# Stepwise changes to a nanobody against a DUF1652 protein

The target is a DUF1652 domain-containing protein from Gammaproteobacteria.

Target sequence: MPKDLSAQEAAGIIESAFVPLRCVAEPWDNDYRIRFRIFDSNDKPMLRMDAVLRPTFQDAKSLEFLLNQVRGRVARKGIELAPWSLPSRPDPAAA

Starting nanobody, numbered sequentially along the chain: EVQLVESGGGVVQPGGSLRLSCVASRIIISLRNMAWYRQTPGNQRDWLATITSPGLLFYADSVKGRFTVSRDNAKNTVYLQMNSLRPEDTALYYCRDLKNNYWGQGTLVTVSS

This is the structural model for those sequences.
């Protein structure tokens, strides 16, 4: 069953999409926007997205499409990313 | 404030196994992308493995098939199971919370006869 991702869930998914590179994603604007940065292997910023809007990030398919486009931009800089696809579901709450 | 404490390092013979632990405080590891790195003297830290918040696992080619990253959410702990250890695996091993750019203090692994 599809469901809307929260800004926190979407930020976590964004951060997972660029392994082995570090990515930091932060919701802002009352959770209507997410901004994120990707860092190179020396922890220098290499790519920034200022605003992923809620209609995009709350929908898993839209988010996956966006992230695959951003992964393409990173790869064109000569960086090899681990294979990635959108997780079917966040890890369930387990004790 | 956030603390990551690695443990489980030691001296082992080639072909041996070790399990490293990384206990976290003030973060919930199941909500974070956590990674293991290692460092030899005079070199930068090398990425080894990542476990993402959703539970996806990624490995560097140099350790794939020998090392396994896992976590125990109830103990707020990330593990690195290291099998078939080689002398070149000798290093200081770190865990890292990728969100906060936070490193642990490291645990030393020495693989020698």
């Amino acid at each position: 069953m599809p469901k809307d991702l929260s800004a926190q869930e979407a930020a976590g998914i964004i951060e997972s999409a660029f392994v082995p590179l570090r990515c930091v994603a932060e919701p802002w604007d009352n959770d209507y926007r997410i901004r994120f940065r990707i860092f190179d292997s020396n922890d220098k910023p290499m790519l920034r997205m200022d605003a992923v809007l809620r209609p995009t990030f709350q929908d898993a398919k839209s988010l996956e499409f966006l992230l695959n486009q951003v992964r393409g931009r990173v790869a064109r800089k000569g960086i090899e990313l681990a294979p990635w696809s959108l997780p079917s579901r966040p890890d369930p709450a387990a004790a | 404030e956030v603390q990551l404490v690695e443990s489980g390092g030691g001296v082992v013979q080639p072909g041996g196994s070790l399990r490293l632990s990384c206990v976290a405080s003030r973060i919930i590891i199941s909500l974070r992308n956590m990674a293991w790195y290692r460092q030899t003297p005079g070199n930068q830290r090398d990425w080894l493995a990542t476990i993402t918040s959703p539970g996806l696992l990624f490995y560097a080619d140099s350790v794939k098939g020998r090392f396994t990253v896992s976590r125990d959410n109830a103990k707020n702990t990330v593990y690195l199971q290291m099998n078939s250890l080689r002398p070149e695996d000798t290093a200081l091993y770190y865990c890292r919370d990728l969100k906060n750019n936070y490193w642990g203090q490291g645990t030393l692994v020495t693989v020698s006869s």

All structures and binding effects reported here are computed predictions, not measurements.

## Step 1: F58W

If the binder undergoes F58W, its complex with the target is predicted to form less readily. F58, in CDR2, rests against target V19 and A82, whereas the tryptophan variant cannot be placed reliably. The larger ring may fit this nonpolar patch poorly. The starting design remains the baseline.

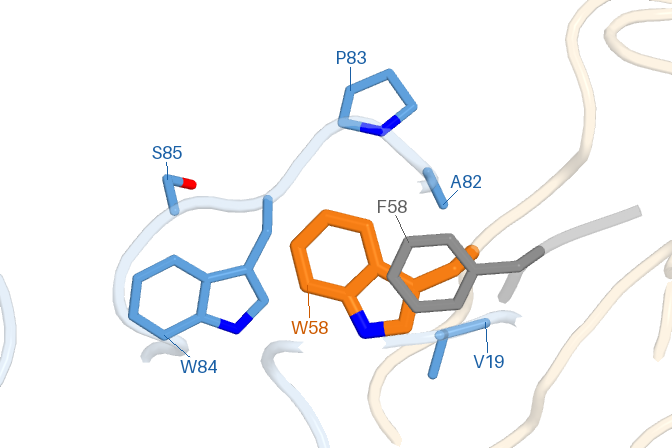
F58W near target V19 and A82, with the old side chain gray, the new one orange and target residues blue. Only one of the repeated predictions is pictured each time, with dashes for its possible hydrogen bonds; the discussion ignores those that don't recur across predictions.

## Step 2: N33V

N33V seems to help predicted binding. In CDR1, N33 hydrogen-bonds to the backbone of target E15. Valine lies against E15 instead, suggesting that nonpolar contact suffices here, and binder N101 gains a hydrogen bond to target D43. This variant becomes the baseline.

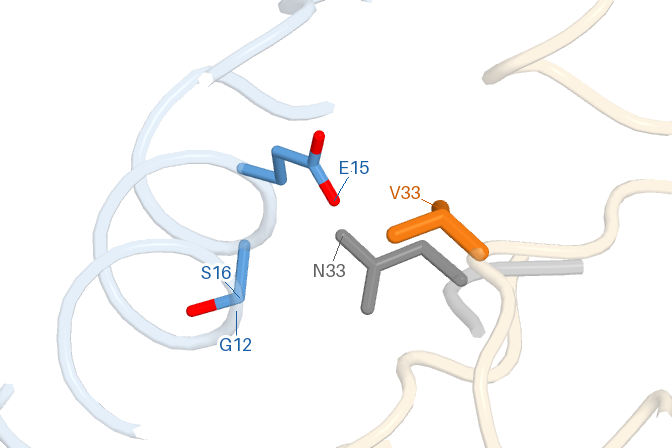
N33V beside target G12, E15 and S16.

## Step 3: R96P

Variant R96P is modelled as a severely compromised binder. R96, in CDR3, forms a salt bridge with target D43, despite lying near the positive target R22. With proline, no dependable binding geometry emerges. Proline removes the charge and may also distort the backbone, and the change is dropped.

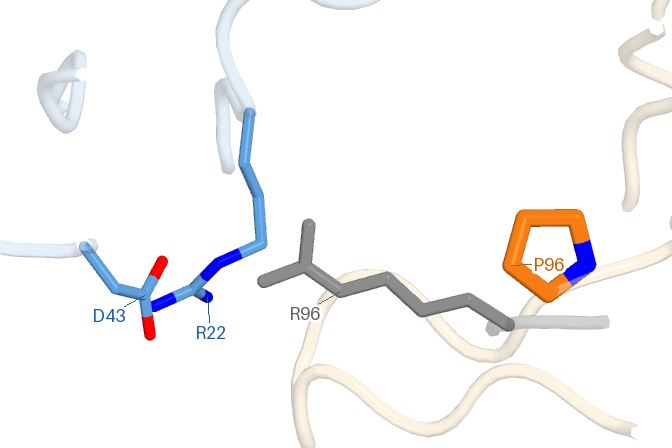
R96P with target R22 and D43.

## Step 4: F58Q and N101Y

With F58Q and N101Y, the complex is expected to form far less readily. Glutamine removes the ring that meets target V19 and A82. Tyrosine adds bulk in CDR3, where N101 contacts target R22 and hydrogen-bonds to target D43. The variant's placement is uncertain, and neither change can be blamed alone. Both are discarded.

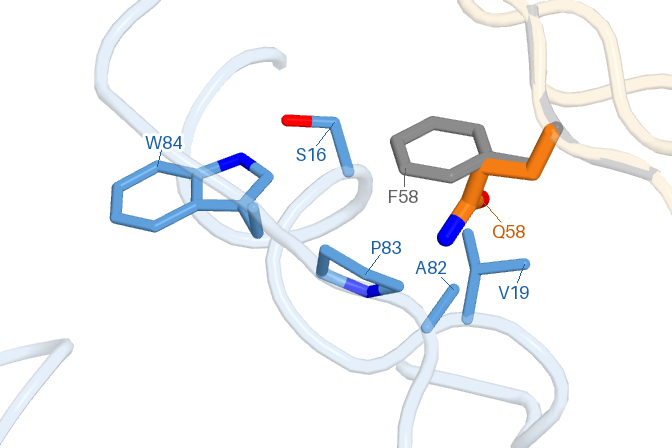
F58Q laid onto the baseline pose, near target V19 and A82.

## Step 5: V33N and L56I

Pairing V33N with L56I seems to hurt predicted binding. The restored asparagine only grazes target E15, while isoleucine keeps the contact that L56, in CDR2, makes with target P87. Looser contact at position 33 is the likelier cause, in agreement with step 2. The baseline stands.

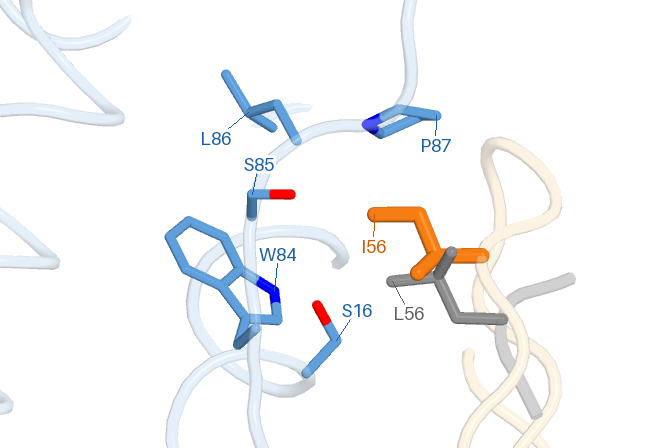
L56I near target S16 and P87.

## Step 6: R96K

Variant R96K behaves as a much poorer binder in the predictions. Lysine retains the positive charge, yet the variant has no well-defined position on the target. Pairing with target D43 may depend on arginine's longer reach and broad guanidinium group, and R96 stays.

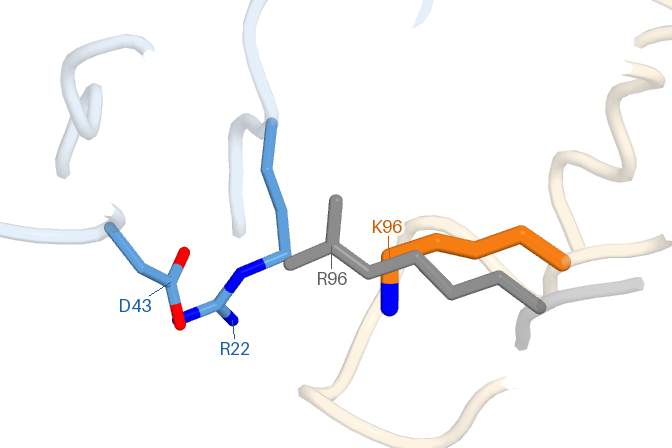
R96K with target R22 and D43.

## Step 7: R96Y

If the binder takes R96Y, the complex is predicted to form less readily. Tyrosine loses the salt bridge to target D43 and only brushes target R22. Any relief from charge repulsion apparently fails to repay that loss, so the baseline is unchanged.

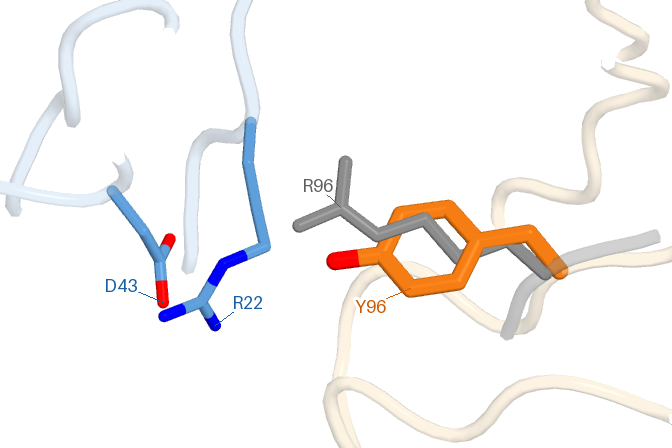
R96Y with target R22 and D43.

## Step 8: V33D and T52V

Together, V33D and T52V seem to hurt modelled binding severely. In the baseline, V33 meets target E15, and T52, in CDR2, meets target S16. The variant cannot be positioned with confidence. Aspartate may repel E15, and valine removes a potentially useful hydroxyl, but these effects are not separated. Neither change is kept.

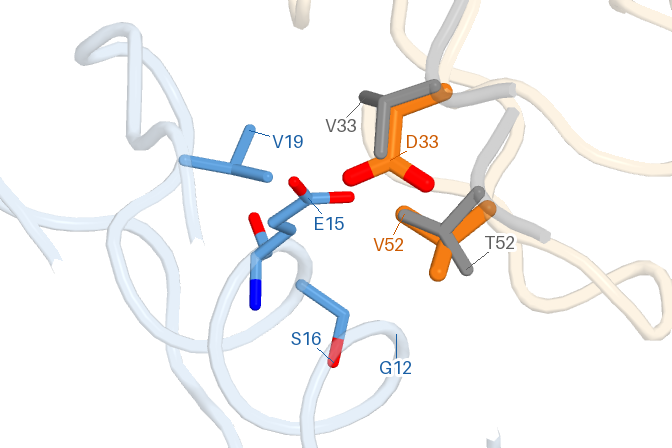
V33D and T52V laid onto the baseline pose, beside target E15 and S16.

## Step 9: L98N

Variant L98N is modelled as an improved binder. L98, in CDR3, leans against target R22 and bonds to it through the binder's backbone. Asparagine keeps that bond and adds hydrogen bonds to target E15 and the backbone of target C23, so an amide appears to suit this polar spot.

These gains seem to outweigh losses nearby. Binder K99 gives up its bond to the backbone of target A25, and binder N101 loses its hold on target R22 and D43. L98N joins the baseline.

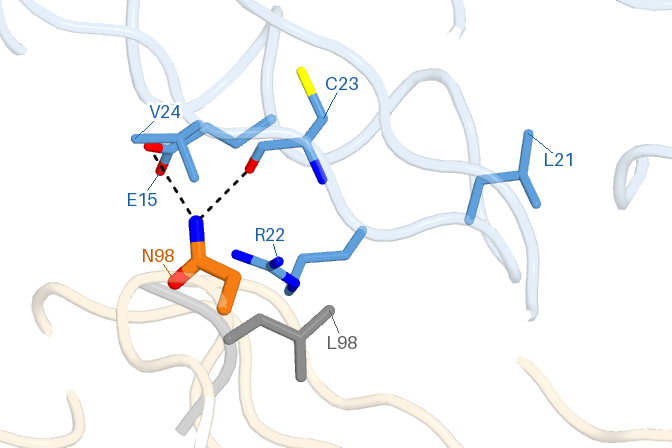
L98N among target E15, R22 and C23.

## Step 10: L56I and N101L

With L56I and N101L, the complex is expected to form about as readily as before. Isoleucine preserves contact with target P87. Binder N101 now only skims target R22 and D43, and leucine likewise skims R22, so there is probably little to gain or lose. The baseline is retained.

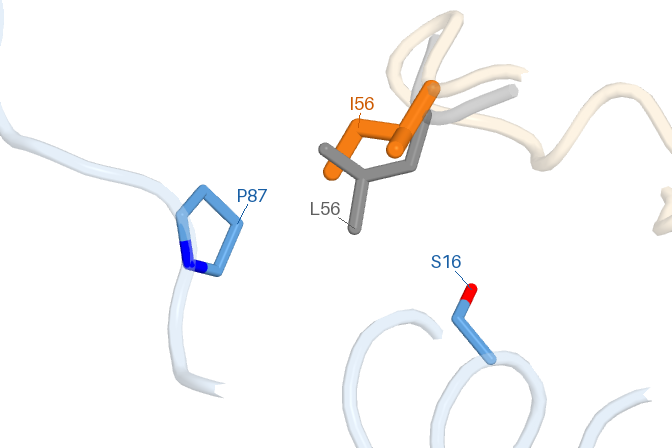
L56I with target S16 and P87.

## Step 11: V33A and S53Y

Combining V33A with S53Y seems to help predicted binding. S53, in CDR2, scarcely reaches target G12. Tyrosine spreads across E9, G12 and I13 on the target helix and hydrogen-bonds to E9, while the smaller A33 retains only faint contact with target E15. The added helix coverage is a plausible cause, although neither change is tested alone. Both are carried forward.

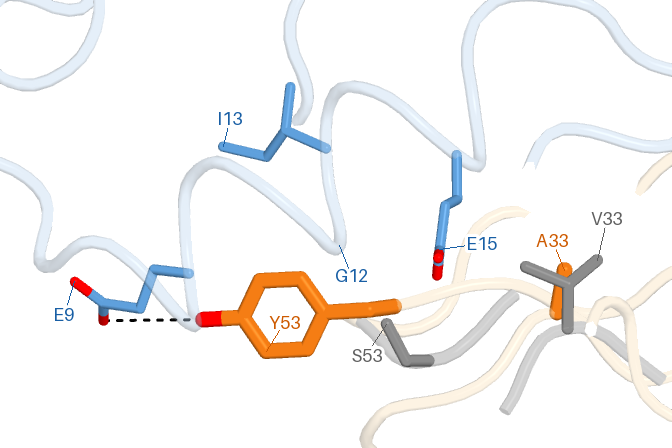
S53Y and V33A with target E9, G12, I13 and E15.

## Step 12: N98L

Variant N98L behaves as a compromised binder in the predictions. Leucine again leans against target R22 but forfeits the hydrogen bonds to target E15 and C23. Binder N101 recovers its contacts with target R22 and D43, apparently without making up the difference. The reversal supports step 9, and N98 stays.

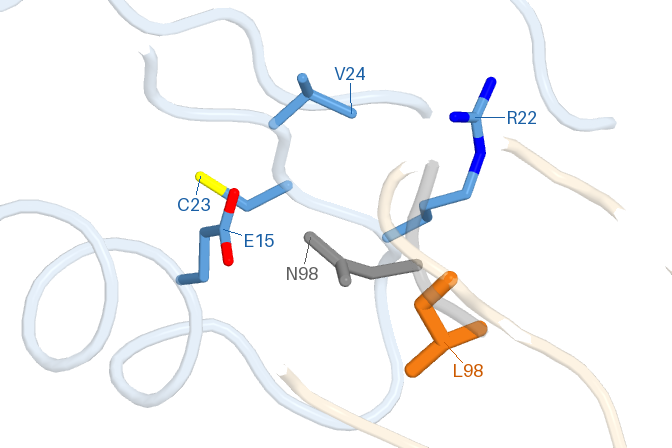
N98L among target E15, R22 and C23.

## Step 13: L31E, T50V and R96S

If the binder undergoes L31E, T50V and R96S, the complex is predicted to form far less readily. L31, in CDR1, sits at the fringe of target E15, and T50, in CDR2, contacts target V19. No reliable arrangement is found for the variant. Losing the R96 salt bridge to target D43 would fit the earlier results, though a new negative charge near E15 or the missing threonine hydroxyl could contribute. None of the changes is kept.

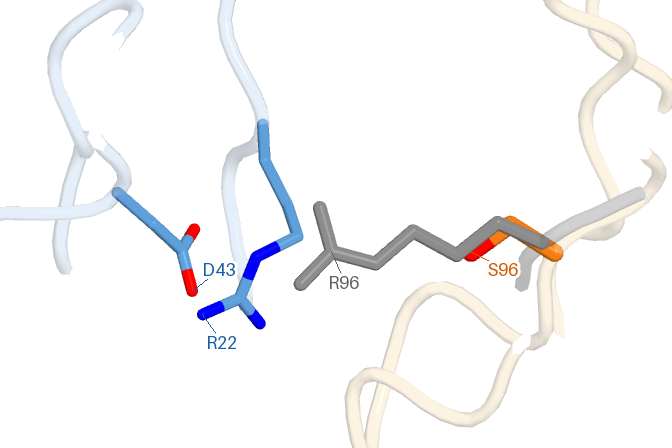
R96S with target R22 and D43.

## Step 14: G55K and L56I

G55K with L56I seems to hurt computed binding. Position 55, in CDR2, makes no persistent target contact as glycine or lysine, and position 56 still meets target P87. The contacts do not explain the result. The baseline stands.

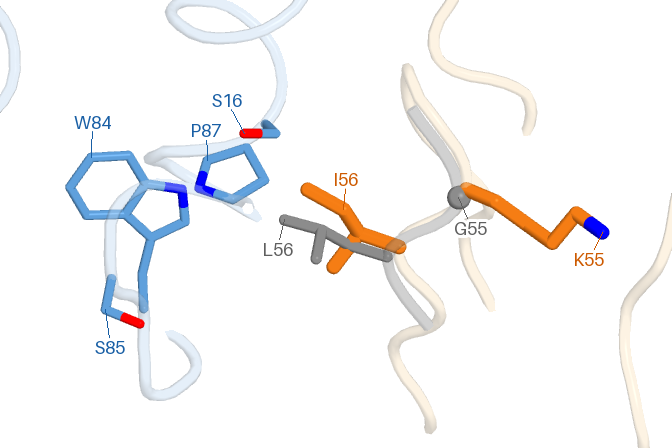
L56I and G55K near target S16, W84 and P87.

## Step 15: F58S

Variant F58S is modelled as a much weaker binder. In this baseline, F58 covers target V19, A82 and W84, whereas serine hardly reaches V19. Binder K99 gains a salt bridge with target E26, but the lost hydrophobic contact appears to matter more in this pose. The variant is set aside.

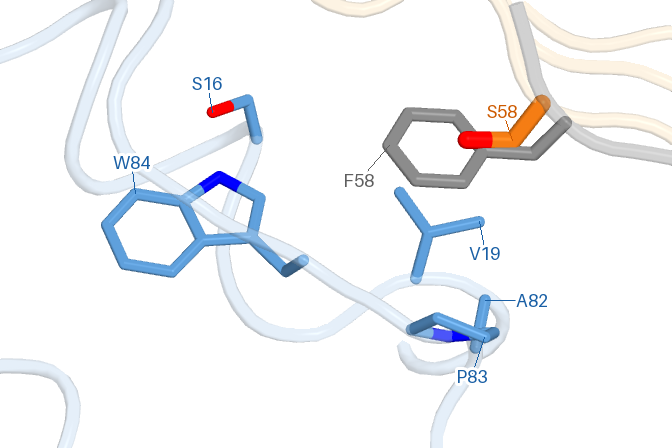
F58S beside target V19, A82 and W84.

## Step 16: R32H, G55K and F58S

With R32H, G55K and F58S, the complex is expected to form more readily. Neither position 32, in CDR1, nor position 55 holds a lasting target contact before or after. The binder shifts, however, and S58 sits against target V19 without the ring's contacts to target A82 and W84.

In the new pose, binder A33 closes on target E15, and binder T52 contacts target G12 and hydrogen-bonds to its backbone. Binder Y53 loses target G12, binder P54 loses target P87, and binder N98 no longer bonds to target E15.

The shift may explain why serine is now tolerated. Only R32H is previously untried, but it is not tested alone, so the gain belongs to the combination. All three changes enter the baseline.

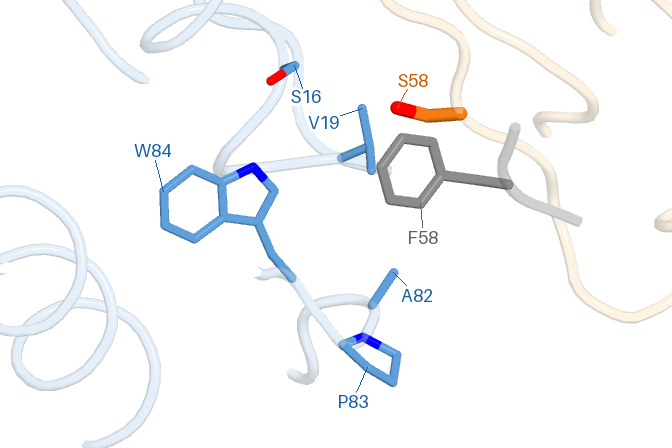
F58S with target S16, V19, A82 and W84.

## Step 17: Y53D, P54N and L56M

Together, Y53D, P54N and L56M seem to hurt predicted binding greatly. In the baseline CDR2, Y53 lies against target Q8 and E9, P54 grazes target E9, and L56 contacts target I13 and P87. The variant has no trustworthy placement. Aspartate may be repelled by E9, losing proline may loosen the loop, and methionine may fit differently, but their shares are unknown. The changes are dropped.

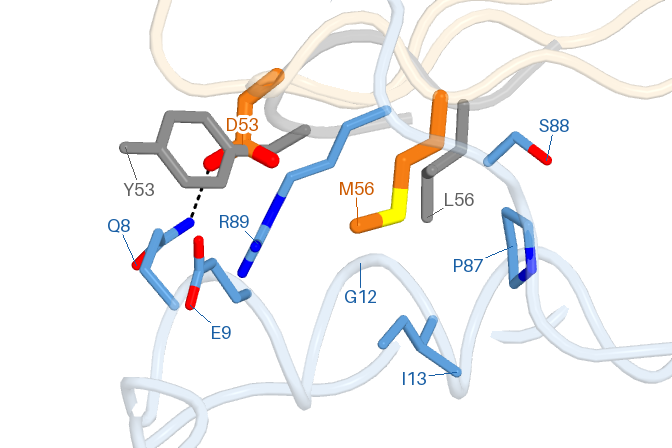
L56M and Y53D near target Q8, E9, I13 and P87.

## Final design

The best design comes from step 16 and differs from the start by R32H, N33A, S53Y, G55K, F58S and L98N. It is predicted to be a far better binder than the starting nanobody, and its interface is modelled with confidence.

Final sequence: EVQLVESGGGVVQPGGSLRLSCVASRIIISLHAMAWYRQTPGNQRDWLATITYPKLLSYADSVKGRFTVSRDNAKNTVYLQMNSLRPEDTALYYCRDNKNNYWGQGTLVTVSS

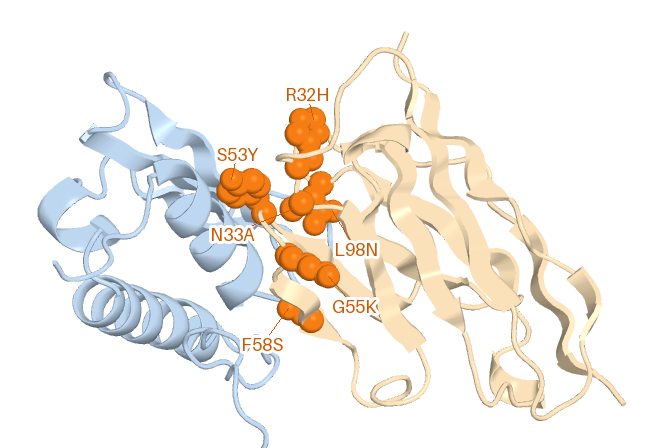
The whole final complex, with the target pale blue, the binder pale orange and side chains that differ from the start as orange spheres.

## What the predictions favor

In CDR3, the predictions most consistently favor arginine at 96, paired with target D43. Every replacement tried fares worse, even lysine. Asparagine is preferred to leucine at 98, although its bond to target E15 is absent from the final pose. There, binder N98 and N101 contact target R22, N101 bonds to target D43, and binder K99 pairs with target E26.

Along the target helix, the favored designs have a small nonpolar residue at 33 against target E15, threonine at 52 bonding to target G12, and tyrosine at 53 over target Q8 and E9. Variants with acidic residues at binder positions 31, 33 or 53 fare much worse near these glutamates, though each carries other changes too.

Nonpolar contacts complete the interface. Binder L56 meets target I13 and P87, framework W47 covers target V19 and P20, and binder T50 also meets V19. At 58, phenylalanine outperforms tryptophan or serine introduced alone, and serine is favored only alongside R32H and G55K. The predictions therefore favor keeping those three changes together, preserving R96 and avoiding new negative charge facing the helix.